Engineer: The target is a bacterial DUF4160 domain-containing protein: MPKISEFFGIRIFMYWNDHNPPHFHAEYNDLKALISIQDGVVIEGMLPNRQLKLVLAWCEIHKSELMENWLIAEQHGEIHKIKPLQ

The starting nanobody, numbered sequentially along its chain, is: QVQLVESGGGMVQPGGSLRLSCAASGFTDGIYFMSWVRRAPGKGPEWVSDILVQYGITYYADSVKGRFTISRDNAKNTLYLQMNSLKPEDTALYYCVKDDVTGEESLESWGQGTQVTVSS

Predicted structure:
């Protein structure tokens, strides 16, 4: 399970062979959420409000890199790490 | 020590405008939110708006969306809230809040507040 970024206790993952709109997974403590890359919204699950705002900001900043990783994952390529919020 | 001083409050008629300011000092480096939070008479605190300072990304409560604008002048280290189309429901004590997201514990720093009164 490739971790593609991590910041402020939030871990970001992207899986191979996922279906439906391009997305990534965000985890904070015992909470998990799926985030639509293109729409910048929660598809499934939840995060605390503060952590969600950070994740959505990071998604907006790195939208192109996230979409590139999604396309790479569809072709079973090597997914790249993305710069964390700093 | 973080110091936050709000100003720009006052009395205004419905439909009017005000611009709040928050002078900030004593910050360390890092990523942080600056926020406006308001407390109406007899009610608990209500979040109004955030800005993620380093990136300029803003968020608004539904009740103020389209009427209020949060901004920051980095050179002056000053946070602003432009409030347009004010309603009696906007009457509250408005606080400037800094929330440091780099530490494990909550590091919220609050100003003293500035009063906004909207009445005819």
């Amino acid at each position: 399970m490739p971790k593609i970024s991590e910041f402020f206790g939030i871990r970001i993952f992207m899986y191979w062979n996922d279906h439906n709109p391009p997305h990534f997974h965000a985890e904070y403590n015992d909470l998990k959420a799926l985030i639509s890359i293109q729409d910048g919204v929660v598809i499934e699950g939840m995060l605390p409000n503060r952590q969600l705002k950070l994740v959505l900001a990071w998604c907006e900043i790195h939208k192109s890199e996230l979409m590139e990783n999604w396309l790479i994952a569809e072709q079973h390529g090597e997914i790249h790490k993305i710069k964390p919020l700093q | 020590q973080v110091q936050l001083v709000e100003s720009g409050g006052g009395m205004v008629q419905p439909g009017g405008s005000l611009r709040l300011s928050c002078a900030a000092s004593g910050f360390t480096d890092g990523i942080y939110f600056m926020s406006w939070v308001r407390r109406a008479p007899g009610k608990g605190p209500e979040w109004v708006s955030d800005i993620l300072v380093q990136y300029g990304i803003t968020y608004y409560a539904d009740s103020v969306k389209g009427r209020f604008t949060i901004s920051r002048d980095n050179a002056k280290n000053t946070l602003y809230l432009q409030m347009n189309s004010l309603k009696p429901e906007d009457t509250a004590l408005y606080y400037c809040v800094k929330d440091d997201v780099t530490g494990e514990e909550s590091l919220e720093s609050w100003g003293q507040g500035t009063q906004v009164t909207v009445s005819s």

Analyst: All structures and binding effects here are computed, not measured.

Engineer: The first round is Tyr55Asn in CDR2. The tyrosine lies against target Ile61 and Leu85 and hydrogen-bonds to the target backbone at Gln86. Does the mutation improve predicted binding?

Analyst: No, it's roughly neutral, and the parent stays. The binder takes a different pose, with its Asn55 touching and hydrogen-bonding to target Glu60, which may offset the lost contacts.

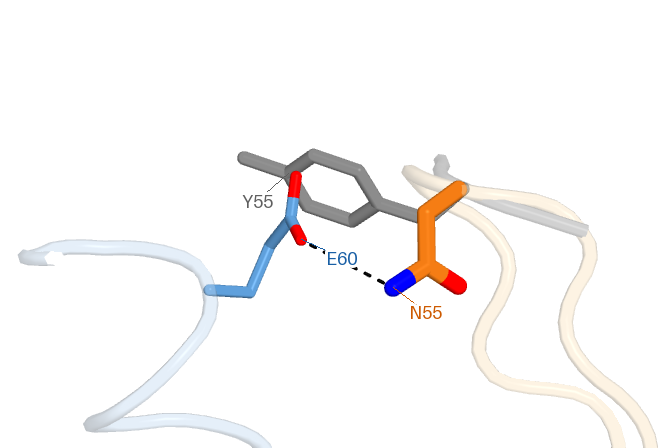
Tyr55Asn near target Glu60, with the parent laid onto the new pose, the old side chain gray, the new one orange and the target blue. Here and below, any dashes link polar atoms that lie close in one sampled model; the text goes by what most predictions agree on, which may be fewer bonds.

Engineer: Binder Gln54, in CDR2, has no steady target contact. True or false: Gln54Lys would boost predicted affinity.

Analyst: True, predicted affinity goes up, and this becomes the parent. The lysine rests against target Gln86 and hydrogen-bonds to its backbone, probably helped by its long, flexible reach.

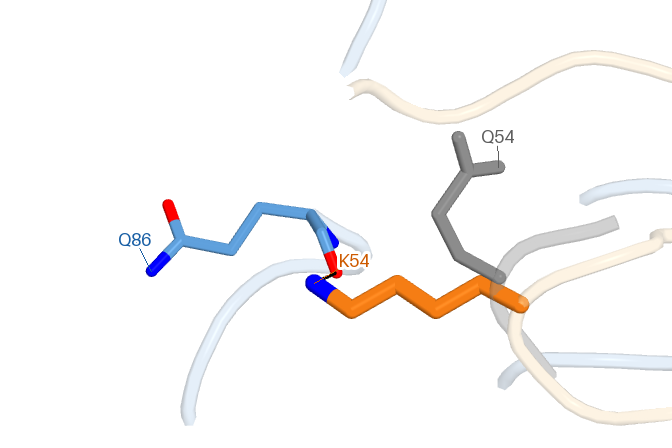
Gln54Lys beside target Gln86.

Engineer: In CDR2, Ile57 touches target Ala57 and Ile61, while binder Tyr59 lies on target Lys53 and hydrogen-bonds to the target backbone at Lys53 and Ala57. In CDR3, Val101 meets target Arg50 and Leu54, and binder Ser106 grazes that arginine. Does Ile57Arg/Tyr59Glu/Val101Phe/Ser106Tyr make the modelled association less stable?

Analyst: Yes, far less stable, so the parent stays. No reliable pose emerges. Charges on formerly hydrophobic contacts may be costly, but no single mutation can be blamed.

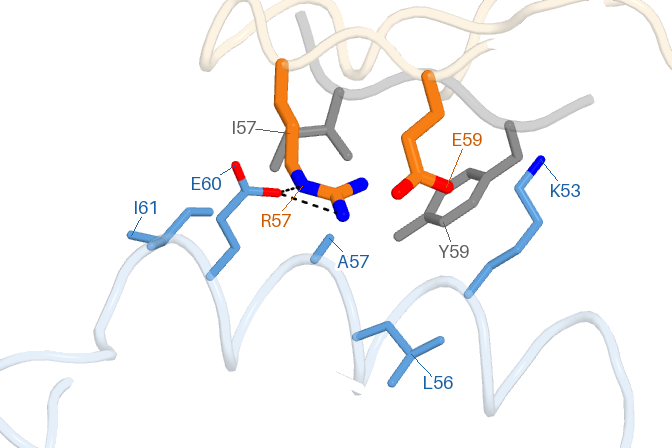
Ile57Arg/Tyr59Glu with target Lys53, Leu56, Ala57, Glu60 and Ile61.

Engineer: How does Tyr55Ile change affinity, replacing the ring that meets target Ile61, Leu85 and the Gln86 backbone?

Analyst: It is predicted to lower it, and is dropped. Isoleucine keeps both hydrophobic contacts but has no hydroxyl, so the missing hydrogen bond is a likely cost.

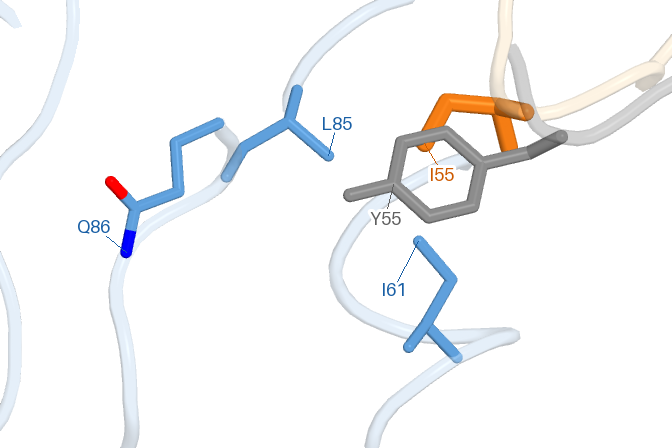
Tyr55Ile with target Ile61, Leu85 and Gln86.

Engineer: Does Tyr55Leu, starting from those same contacts, improve predicted binding?

Analyst: No, it makes it worse, and the parent stands. Leucine reaches only target Ile61. Binder Asp50, Lys54 and Ile57 also lose some packing, although binder Phe33 and Asp99 gain some on target Arg50. Hydrophobicity alone seems not to replace the tyrosine.

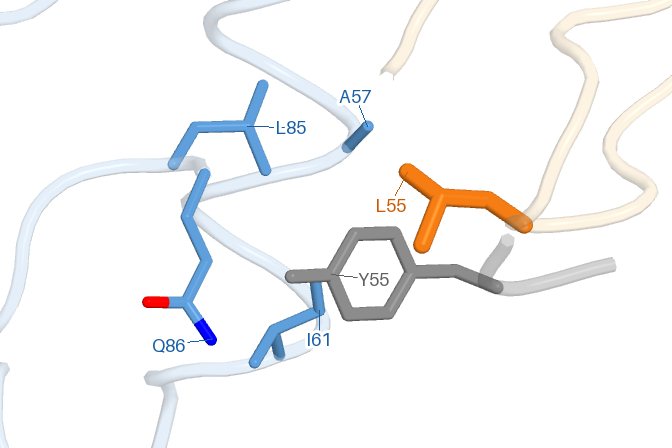
Tyr55Leu with target Ala57, Ile61, Leu85 and Gln86.

Engineer: Asp99 in CDR3 forms a salt bridge with target Arg50. True or false: Asp99Tyr would boost affinity.

Analyst: False; computed affinity stays about level, and the aspartate remains. The tyrosine lies against target Arg50, perhaps compensating for the lost charge pairing. Binder Ile31 loses contact with target Gln86.

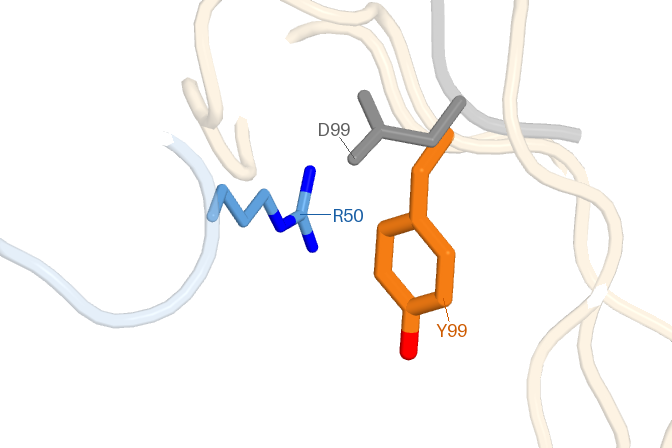
Asp99Tyr beside target Arg50.

Engineer: Binder Ile57 sits on the target's helical Ala57 and Ile61. Does Ile57Phe make the association less stable?

Analyst: No, the modelled association becomes more stable, and this is the new parent. The ring keeps both contacts and adds target Glu60, while binder Leu52 reaches target Leu54. Broader coverage probably outweighs the loss of binder Tyr59's hydrogen bond to the target Ala57 backbone.

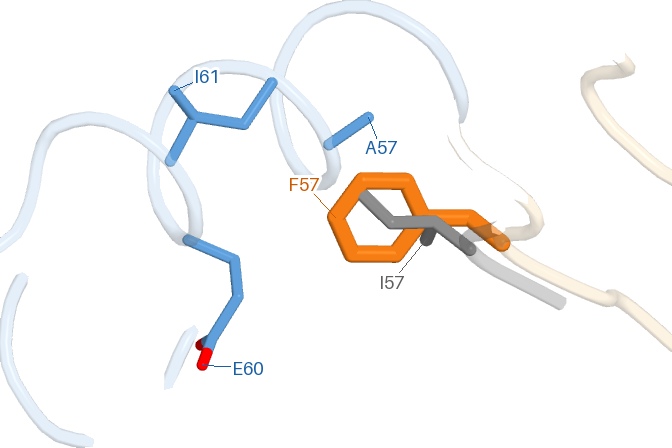
Ile57Phe with target Ala57, Glu60 and Ile61.

Engineer: Phe33 in CDR1 touches target Lys53 and Leu54, and Asp50 in CDR2 forms a salt bridge with that lysine. Binder Tyr55 holds target Ile61, Leu85 and Gln86, and Glu108 in CDR3 brushes target Arg50. How does Phe33Ser/Asp50Gly/Tyr55Phe/Glu108Ala change affinity?

Analyst: It lowers predicted affinity sharply and is discarded. The binder cannot be placed with confidence. Removing a ring, a salt bridge and a hydroxyl together plausibly strips away too much.

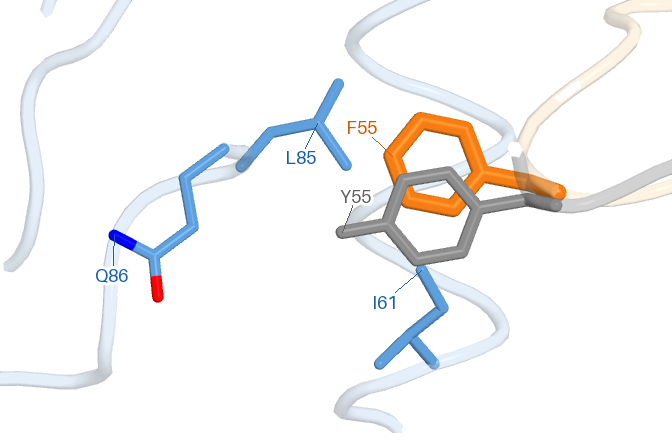
Tyr55Phe with target Ile61, Leu85 and Gln86.

Engineer: Ile31 in CDR1 contacts target Phe8 and Leu85, while Glu105 in CDR3 has no lasting target contact. Does Ile31Leu/Glu105Pro improve binding?

Analyst: Yes, predicted binding improves, and both carry forward. Leucine keeps the same partners, and binder Thr102 gains contact with target Phe8. Leucine may fit better, or proline may stiffen CDR3; this round cannot separate them.

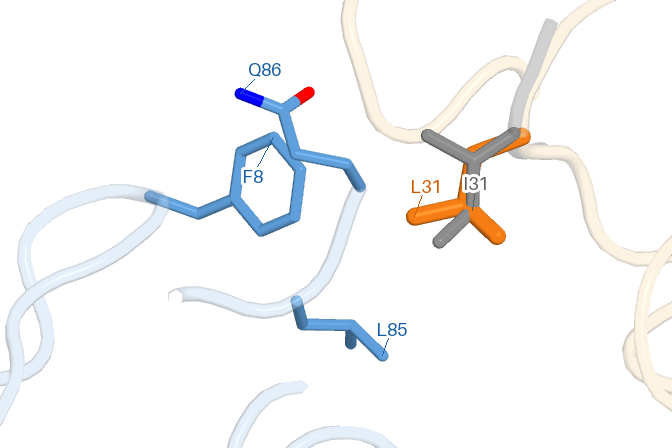
Ile31Leu with target Phe8, Leu85 and Gln86.

Engineer: Binder Thr102 now touches target Phe8, whereas Met34 in CDR1 and Glu104 and Ser106 in CDR3 have no steady target partner. True or false: Met34Leu/Thr102Asp/Glu104Gly/Ser106Gly would boost affinity.

Analyst: True, computed affinity rises, and all four join the parent. The aspartate only skims target Phe8 and Arg50, the other three still lack steady contacts, and binder Trp47 leaves target Lys53. The contacts don't explain this gain.

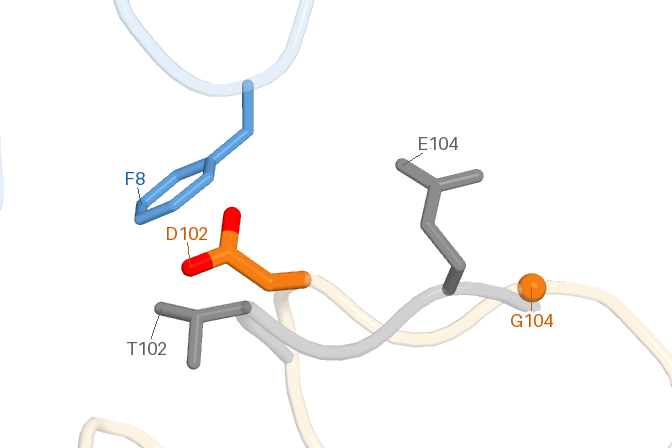
Thr102Asp/Glu104Gly with target Phe8.

Engineer: Binder Val101 now nestles against target Phe8 and Leu54, and its backbone hydrogen-bonds to target Arg50. Does Val101Trp make the modelled association less stable?

Analyst: Yes, much less stable, so valine stays. Tryptophan touches all three residues, but the backbone bonds from binder positions 100 and 101 to the arginine disappear, as does binder Asp50's packing on target Lys53. Its bulk probably displaces the loop.

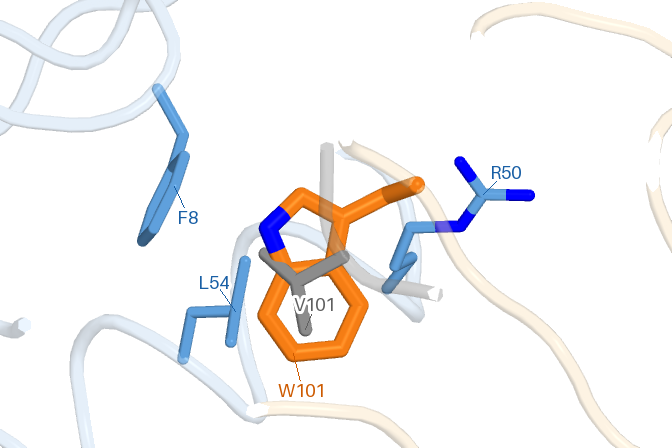
Val101Trp with target Phe8, Arg50 and Leu54.

Engineer: Binder Lys54 and Tyr55 hydrogen-bond to the target backbone at Gln86, and binder Tyr59 does so at Lys53, each adding packing. The backbone of binder Asp100 bonds to target Arg50. How does Lys54Ser/Tyr55His/Tyr59Lys/Asp100Lys change affinity?

Analyst: It is expected to lower it greatly, and the parent stays. There is no trustworthy pose to inspect. Lost hydrogen bonds could contribute, as could new lysines near the positively charged target Arg50 and Lys53.

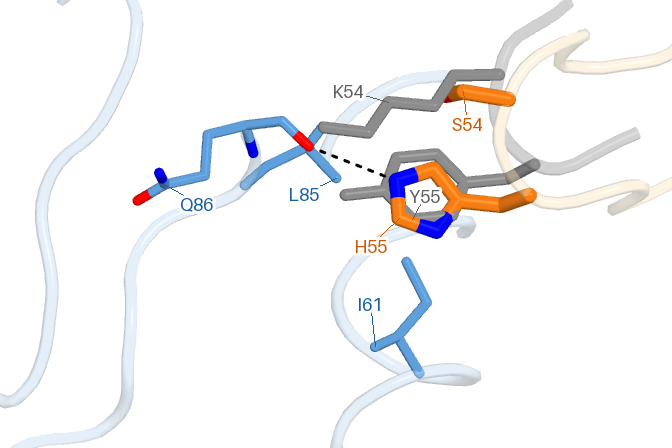
Lys54Ser/Tyr55His with target Ile61, Leu85 and Gln86.

Engineer: Binder Leu31 lies against target Phe8 and Leu85. Does Leu31Val improve binding?

Analyst: No, predicted binding worsens, and leucine is kept. Valine touches target Phe8 and Gln86 but seems too short for target Leu85. Binder Asp50 also loses its packing against target Lys53.

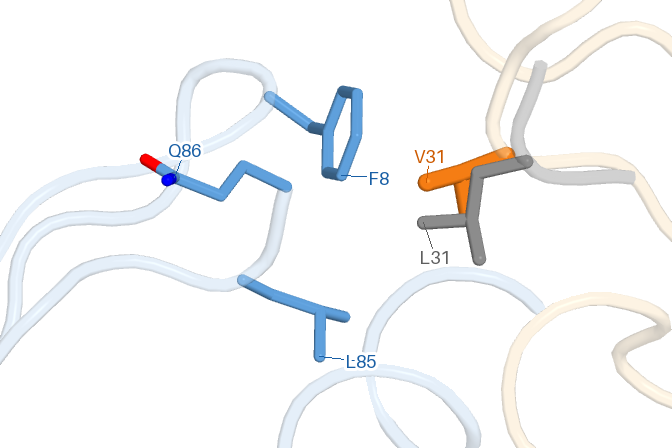
Leu31Val with target Phe8, Leu85 and Gln86.

Engineer: Binder Phe33 covers target Lys53 and Leu54, and binder Val101 meets target Phe8, Leu54 and Arg50. True or false: Phe33Trp/Val101Met would boost affinity.

Analyst: False; modelled affinity falls steeply, and neither is kept. Both retain the old packing, and tryptophan adds target Arg50. Other contacts shift, and binder positions 100 and 101 again lose their backbone bonds to that arginine. Crowding is plausible, from either mutation or both.

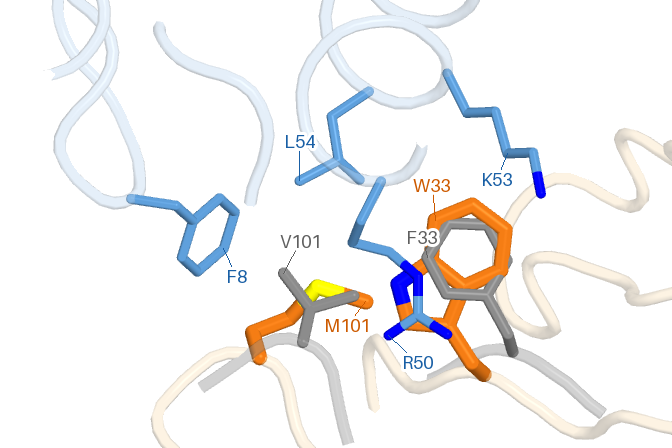
Phe33Trp/Val101Met with target Phe8, Arg50, Lys53 and Leu54.

Engineer: Does Phe33Leu, replacing that ring on target Lys53 and Leu54, make the association less stable?

Analyst: Yes, it is predicted to be less stable, so phenylalanine stays. Leucine makes no steady target contact, suggesting that the ring's reach matters, even though binder Trp47 now touches target Lys53.

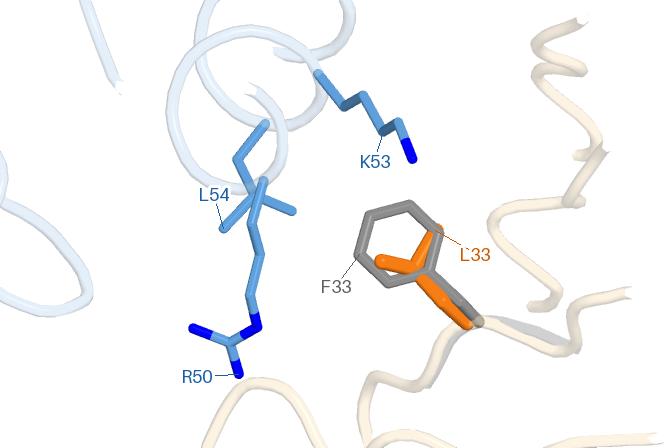
Phe33Leu with target Arg50, Lys53 and Leu54.

Engineer: Binder Phe57 spans target Ala57, Glu60 and Ile61. How does Phe57Leu change affinity?

Analyst: Predicted affinity drops, and the parent is unchanged. Like the earlier isoleucine, leucine touches target Ala57 and Ile61 but misses Glu60, again suggesting that coverage matters. Binder Leu31 picks up target Gln86, apparently without making up the difference.

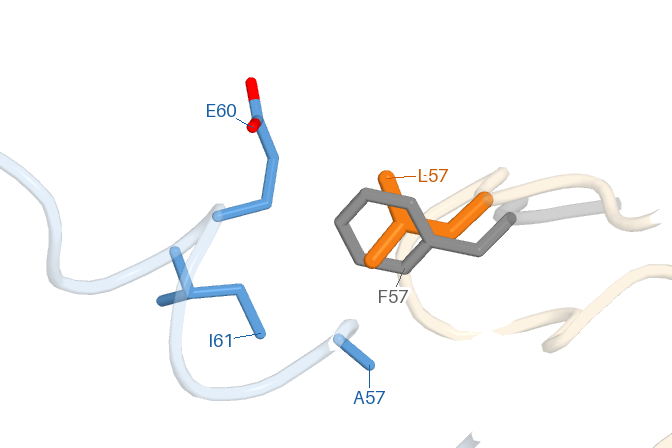
Phe57Leu with target Ala57, Glu60 and Ile61.

Engineer: Binder Tyr55 still rests on target Ile61 and Leu85 and bonds to the Gln86 backbone. Does Tyr55Thr improve binding?

Analyst: No, it makes computed binding far worse and is dropped. Threonine scarcely reaches the two hydrophobic residues and loses the hydrogen bond. Packing also goes between binder Phe57 and target Ile61, and between binder Asp50 and target Lys53. Threonine is probably too small and, unlike asparagine, finds no alternative partner.

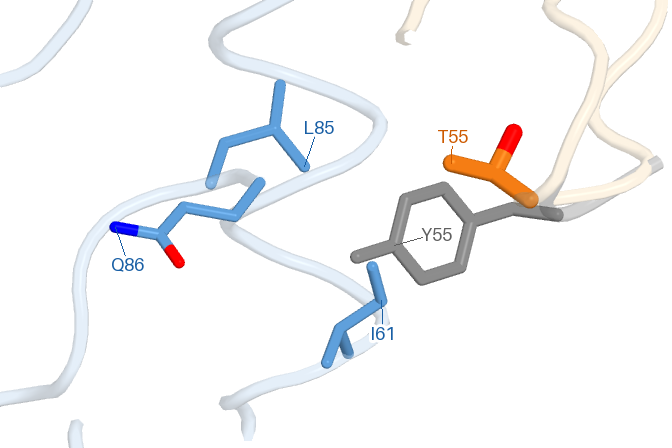
Tyr55Thr with target Ile61, Leu85 and Gln86.

Engineer: Binder Asp50 lies against target Lys53 in a salt bridge. True or false: Asp50Tyr would boost affinity.

Analyst: False; predicted affinity goes far down, so aspartate stays. Tyrosine touches the lysine without pairing its charge. Binder Asp99 takes up a salt bridge to it, binder Tyr59 loses hold of it, and binder Phe57 trades target Ile61 for Leu56. Both lost charge and added bulk may disturb this region.

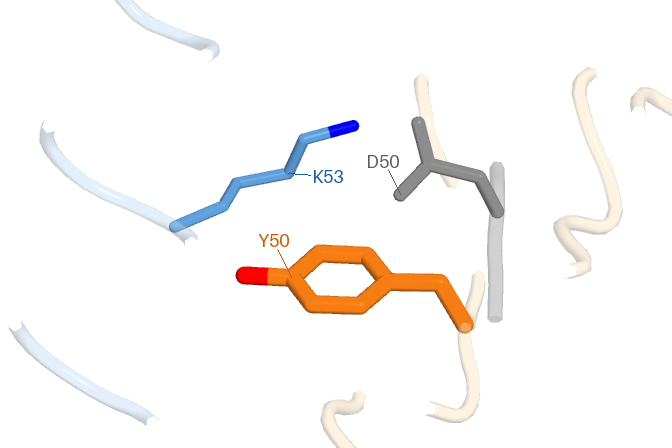
Asp50Tyr beside target Lys53.

Engineer: Binder Lys54 touches target Gln86 and hydrogen-bonds to its backbone. Does Lys54Gly make the association less stable?

Analyst: Yes, the modelled association weakens, and lysine stays. Binder Trp47 gains contact with target Lys53, but glycine, like the original glutamine, has no steady target partner. That supports a role for the lysine's grip on target Gln86.

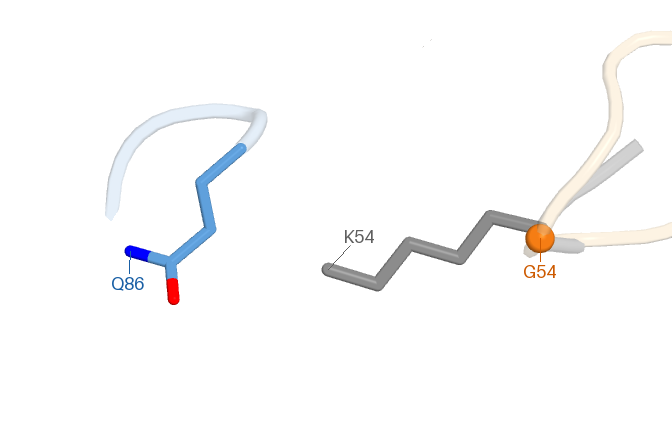
Lys54Gly beside target Gln86.

Engineer: Which design is best overall?

Analyst: The one carrying Ile31Leu/Met34Leu/Gln54Lys/Ile57Phe/Thr102Asp/Glu104Gly/Glu105Pro/Ser106Gly. It is predicted to bind far better than the start, with a confidently modelled interface: QVQLVESGGGMVQPGGSLRLSCAASGFTDGLYFLSWVRRAPGKGPEWVSDILVKYGFTYYADSVKGRFTISRDNAKNTLYLQMNSLKPEDTALYYCVKDDVDGGPGLESWGQGTQVTVSS

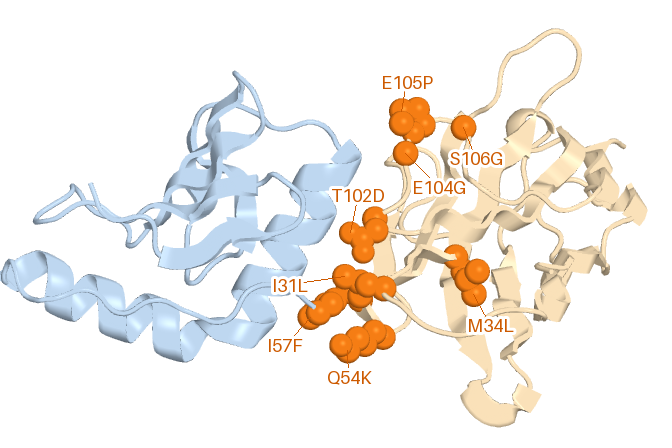
The whole final complex, with the target pale blue, the binder pale orange and side chains that differ from the start as orange spheres.

Engineer: What does this target want from a binder?

Analyst: The predictions favor aromatic rings along its helical surface: binder Phe33 on target Lys53 and Leu54, and binder Phe57 across target Ala57, Glu60 and Ile61. Binder Tyr59 also holds target Lys53, though it is never mutated alone.

Toward the target's loops, they favor binder Leu31 reaching target Phe8 and Leu85, and a long hydrogen-bond donor, binder Lys54, at target Gln86. Binder Tyr55 combines packing on target Ile61 and Leu85 with a backbone hydrogen bond. Of its replacements, only asparagine roughly matches it, in another pose.

At the target's positive charges, they favor a small acid, binder Asp50, opposite target Lys53, and a compact hydrophobic residue, binder Val101, which appears to let the CDR3 backbone bond to target Arg50. Binder position 99 tolerates aspartate or tyrosine.

They argue against smaller side chains at binder positions 31, 33, 54 and 57, aliphatic residues or threonine at 55, bulky rings at 50 or 101, and replacing several interface anchors at once.